Side-chain swaps in a minibinder against dog CD94

The target is the C-type lectin domain of natural killer cells antigen CD94 from the dog, Canis lupus familiaris.

Target sequence: HQCNCYLFFDELKSWTESRDFCASQNSSLLHIQNRDELRFVSSSKYFYWIGVYYSKENGTWLWENGLALPQDLLQTIQTFDTKKCVIYSSSHSVLDVSCEDKSRFICK

Starting binder sequence: VPETPEEFFAAVARSRPSEVSQRLKRFVRDLGAGPPLSRREALRLAREIYRRVSRVVGNPKRVDAIIKRAFSDNPPLMDAYEEMKREQ

Every structure and outcome here comes from a computer prediction, and none has been checked by experiment.

Problem: With the starting binder as the template, what does R29I in helix 2 do?

Solution: It brings a large predicted loss. The binder's Arg29 has no lasting contact with CD94, yet the isoleucine mutant cannot be placed reliably on the target. The contacts do not explain why.

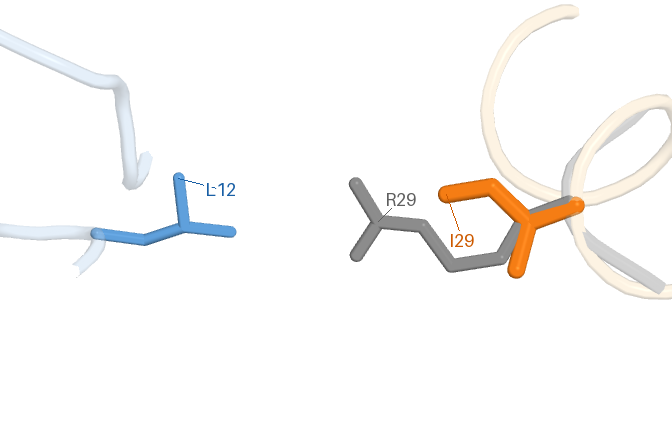
R29I overlaid on the template's pose near target Leu12, with the old side chain gray, the new one orange and the target's residues blue. Dashes in these pictures mark polar contacts in a single prediction; only those that persist from model to model count as bonds in the text.

Problem: How does R69Q in helix 4 fare?

Solution: Predicted binding is essentially unchanged. Arg69 lies against target Phe47 and Ile87 and forms a salt bridge with Asp101. Glutamine gives up the bridge but keeps the packing, and both it and binder Arg62 now touch target Leu95, which may compensate. The template keeps arginine.

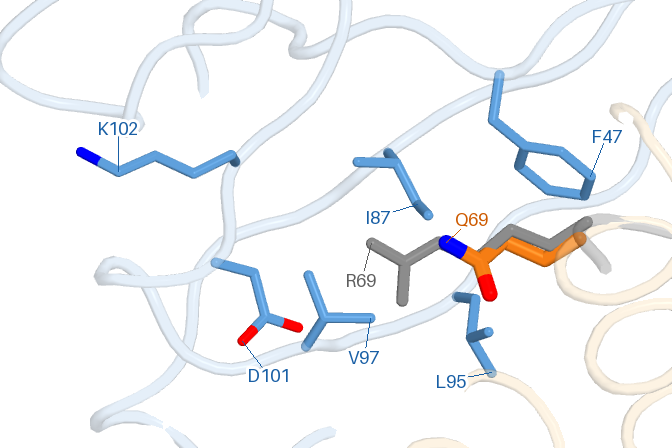
R69Q among target Phe47, Ile87, Leu95, Val97 and Asp101.

Problem: What comes of D73S, in the loop after helix 4?

Solution: This mutant scores far below the template. Asp73 rests against target Tyr46 and pairs with the positive charge of Arg104. Serine is shorter and neutral, and with it no convincing complex forms, possibly because this template depends on those contacts.

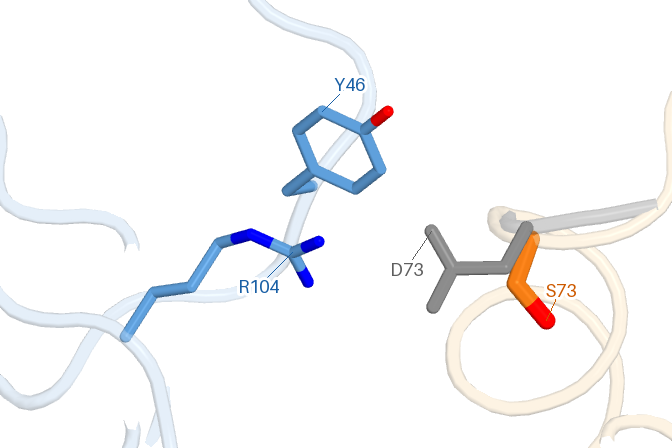
D73S overlaid on the template's pose, beside target Tyr46 and Arg104.

Problem: Does S21N in helix 2 make a difference?

Solution: The swap is predicted to be tolerated, with no real gain. Ser21 only grazes target Leu95. Asparagine brushes Val97 too, and binder Arg69 picks up Leu95, but these additions seem to count for little. Serine stays.

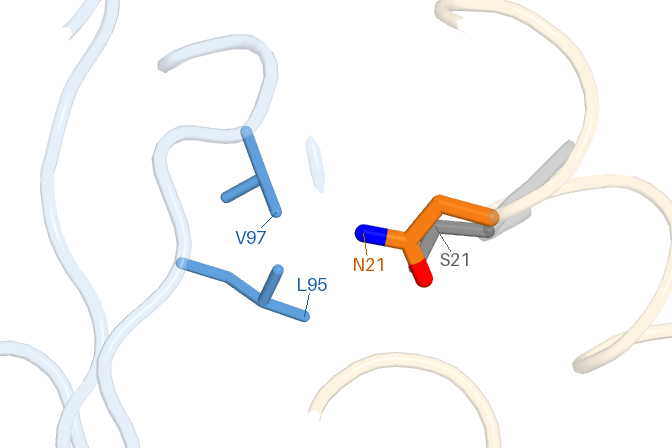
S21N next to target Leu95 and Val97.

Problem: One position along helix 2, what is the effect of Q22Y?

Solution: Predicted binding is sharply reduced. Gln22 makes only glancing contact with target Asp101, and the tyrosine mutant has no dependable bound position. The bulky ring may be hard to accommodate, although the contacts alone do not show that.

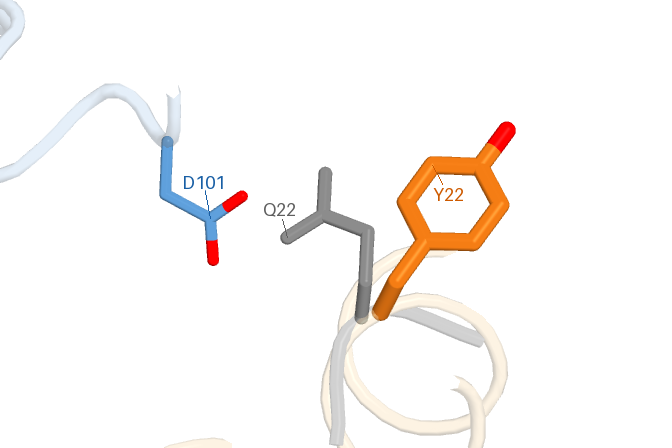
Q22Y overlaid on the template's pose, near target Asp101.

Problem: What happens with R62V in helix 4?

Solution: The swap is predicted to be highly damaging. Arg62 forms a salt bridge with target Asp96, and with valine the binder's placement becomes uncertain. Valine has neither the reach nor the charge to pair with an aspartate, which probably accounts for the loss.

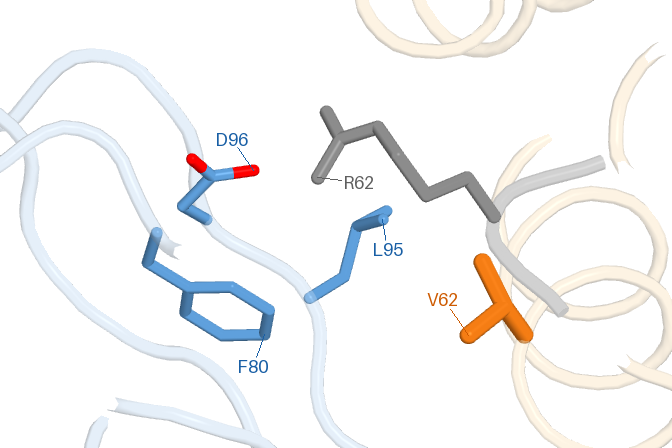
R62V with target Phe80, Leu95 and Asp96.

Problem: How does S72A, at the end of helix 4, compare?

Solution: It scores about level with the template and is not kept. Serine and alanine both sit against target Tyr46, so the serine hydroxyl appears to contribute little.

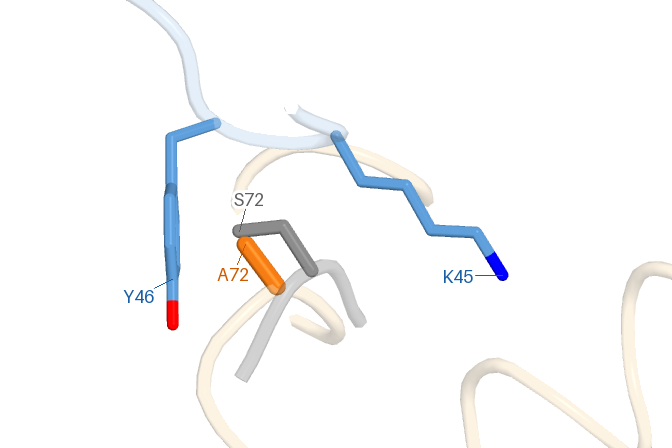
S72A beside target Lys45 and Tyr46.

Problem: Back in helix 2, what does R29F do?

Solution: The result is a predicted loss. Arg29 has no regular partner on the target, but phenylalanine, like isoleucine, leaves the binding arrangement unresolved. Both replacements are hydrophobic and remove a positive charge, so the position may prefer a charged or polar residue for reasons the contacts do not reveal.

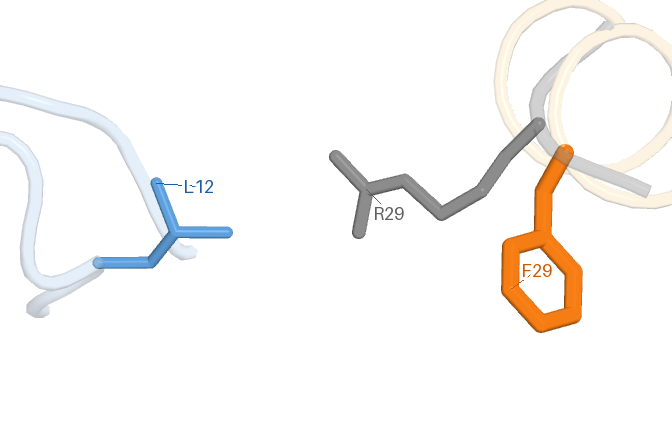
R29F overlaid on the template's pose, near target Leu12.

Problem: What follows from R69Y in helix 4?

Solution: Predicted binding is improved. Tyrosine keeps arginine's contacts with target Phe47 and Ile87, adds Leu95 and Val97, and replaces the salt bridge to Asp101 with a hydrogen bond. A ring tipped with a hydroxyl plausibly suits this hydrophobic patch with its acidic edge. Elsewhere, the backbone of binder Ser18 gains a hydrogen bond to target Lys84, while binder Lys25 loses one to the backbone of target Lys102. This mutant becomes the template.

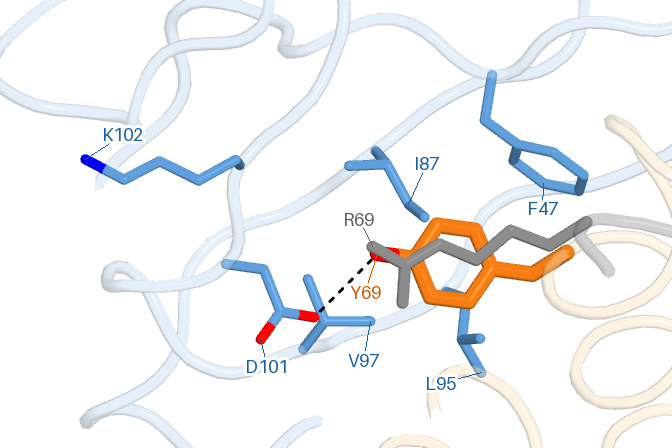
R69Y among target Phe47, Ile87, Leu95, Val97 and Asp101.

Problem: On this template, how does the loop swap D73L fare?

Solution: Predicted binding hardly moves. Leucine loses aspartate's contacts with target Tyr46 and Arg104, while binder Lys25 pairs with target Asp101 and regains its bond to the Lys102 backbone. The Arg104 salt bridge is therefore dispensable here. The contrast with D73S could reflect support from binder Tyr69, but both the replacement and the template differ. Asp73 stays.

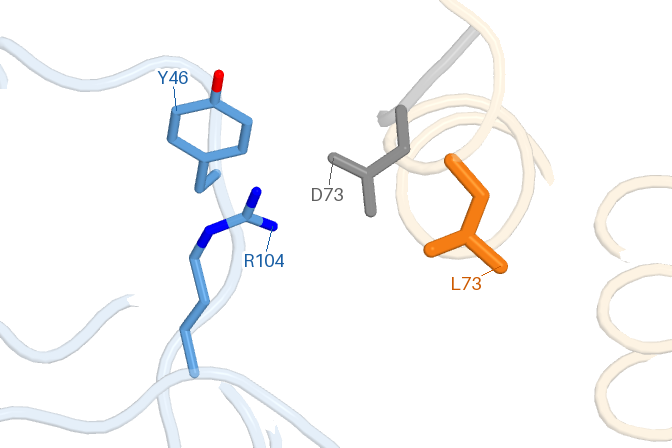
D73L beside target Tyr46 and Arg104.

Problem: What is the effect of K25R in helix 2?

Solution: It gives a predicted gain. In the template, Lys25 has no persistent hold on the target, whereas arginine forms a salt bridge with target Asp101 and a hydrogen bond to the backbone of Lys102. The charge is the same, so the benefit likely comes from the broad guanidinium group, which can engage both partners at once. The swap joins R69Y in the template.

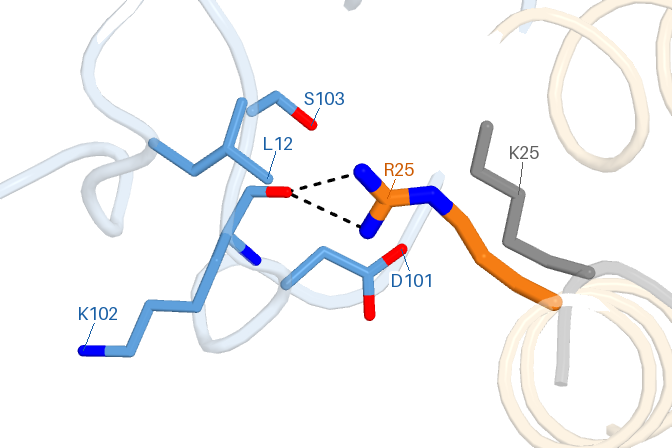
K25R with target Leu12, Asp101, Lys102 and Ser103.

Problem: Where does R62E in helix 4 rank?

Solution: The mutant scores below the template. The salt bridge from Arg62 to target Asp96 gives way to two negative charges close together, which presumably repel. Taken with R62V, this points to a preference for positive charge here.

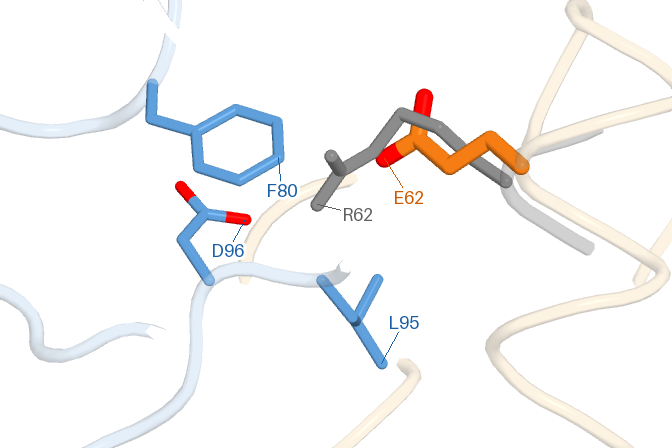
R62E with target Phe80, Leu95 and Asp96.

Problem: Does K68A in helix 4 change anything?

Solution: The swap is predicted to be tolerated. Like lysine, alanine touches target Phe47. It also meets target His92, and binder Asp64 now lies against that histidine and hydrogen-bonds to it. The extra contacts bring no clear advantage, so Lys68 remains.

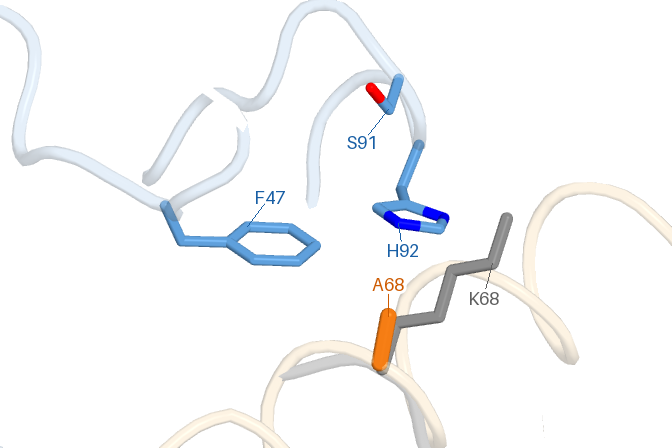
K68A near target Phe47, Ser91 and His92.

Problem: What does Y69Q do in helix 4 of the current template?

Solution: A large predicted loss follows. Here Tyr69 covers target Phe47, Ile87, Leu95 and Val97 and hydrogen-bonds to Asp101 and Ser103. With glutamine, no trustworthy bound structure emerges. Glutamine matches arginine in the starting binder, but it now has to replace a ring that seems to fill the hydrophobic patch much better.

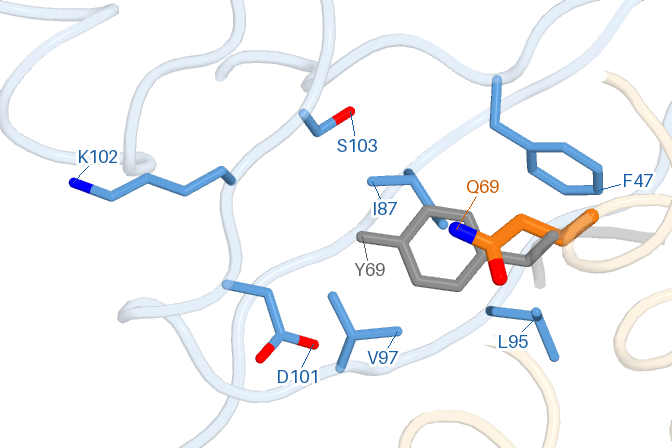
Y69Q among target Phe47, Ile87, Leu95, Val97, Asp101 and Ser103.

Problem: How does S72Q, at the end of helix 4, turn out?

Solution: It is predicted to be strongly advantageous. In this template Ser72 only skims target Tyr46. Glutamine lies against both Tyr46 and Phe47 and hydrogen-bonds to the Phe47 backbone. Its length and terminal amide probably explain the gain, since serine and the earlier alanine have neither. The swap is carried into the template.

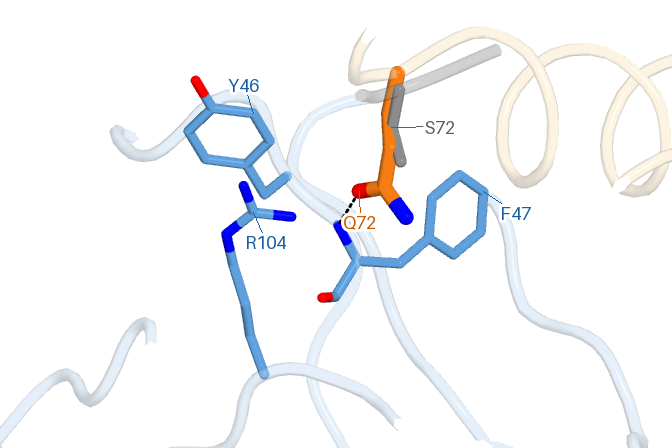
S72Q with target Tyr46, Phe47 and Arg104.

Problem: With binder Gln72 one helical turn away, what does K68A do now?

Solution: Predicted binding is again about unchanged. Alanine retains lysine's contact with target Phe47 and adds His92, to which binder Asp64 forms a hydrogen bond. Lysine's charge appears unnecessary on either template, but removing it offers no benefit, and the swap is left out.

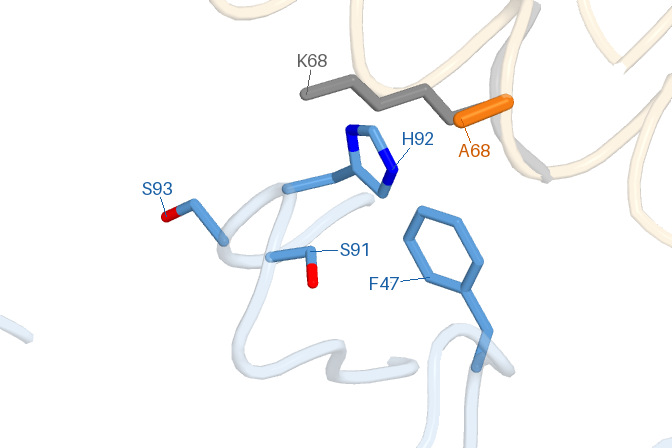
K68A near target Phe47, Ser91, His92 and Ser93.

Problem: What comes of D64S in helix 4?

Solution: The mutant scores on a par with the template. Asp64 is only just in touch with target Ser93, and serine makes no consistent contact, so there seems to be little to lose. The template keeps aspartate.

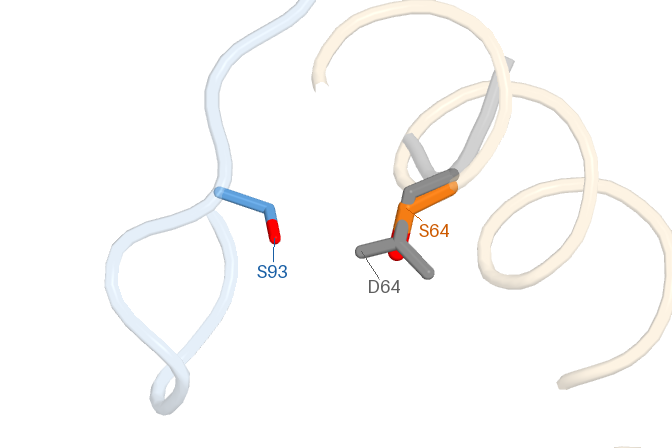
D64S beside target Ser93.

The best design overall carries K25R, R69Y and S72Q. It scores far above the starting binder, and its interface is predicted with confidence.

Final binder sequence: VPETPEEFFAAVARSRPSEVSQRLRRFVRDLGAGPPLSRREALRLAREIYRRVSRVVGNPKRVDAIIKYAFQDNPPLMDAYEEMKREQ

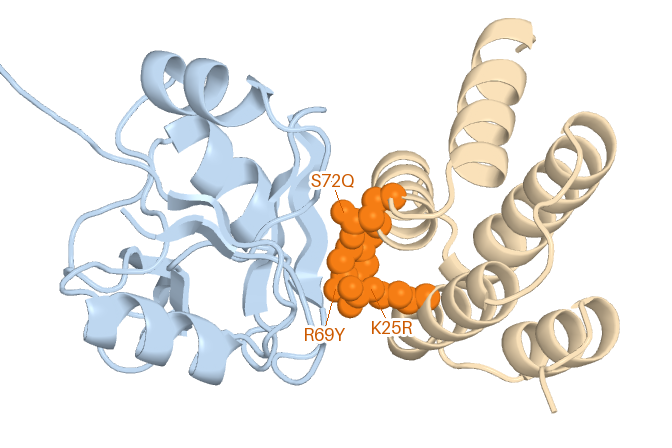
The whole final complex, with CD94 pale blue, the binder pale orange and the side chains that differ from the start as orange spheres.

Against this face of CD94, the predictions favor a binder that covers the hydrophobic patch and bonds to the polar groups around it. Helix 4 supplies most of the contacts. Tyrosine is the best residue tried at position 69, spanning target Phe47, Ile87, Leu95 and Val97 while bonding to Asp101. At position 72, glutamine has the length to reach target Tyr46 and the Phe47 backbone. Binder Ala65 and Ile66 also rest on target Leu95, though neither is varied here.

Around that core, the predictions favor arginine at binder position 62, opposite target Asp96, and at position 25, opposite target Asp101 and the Lys102 backbone. Binder Asp73 pairs with target Arg104 and is a sensible default, although leucine is tolerated in a template with Tyr69. Binder positions 21, 64 and 68 accept the swaps tried. The changes to avoid are valine or a negative charge at 62, glutamine in place of the ring at 69 and, judging from the starting binder, serine at 73, tyrosine at 22 and hydrophobic residues at 29. Those last two positions show that a residue with little visible contact can still matter to predicted binding.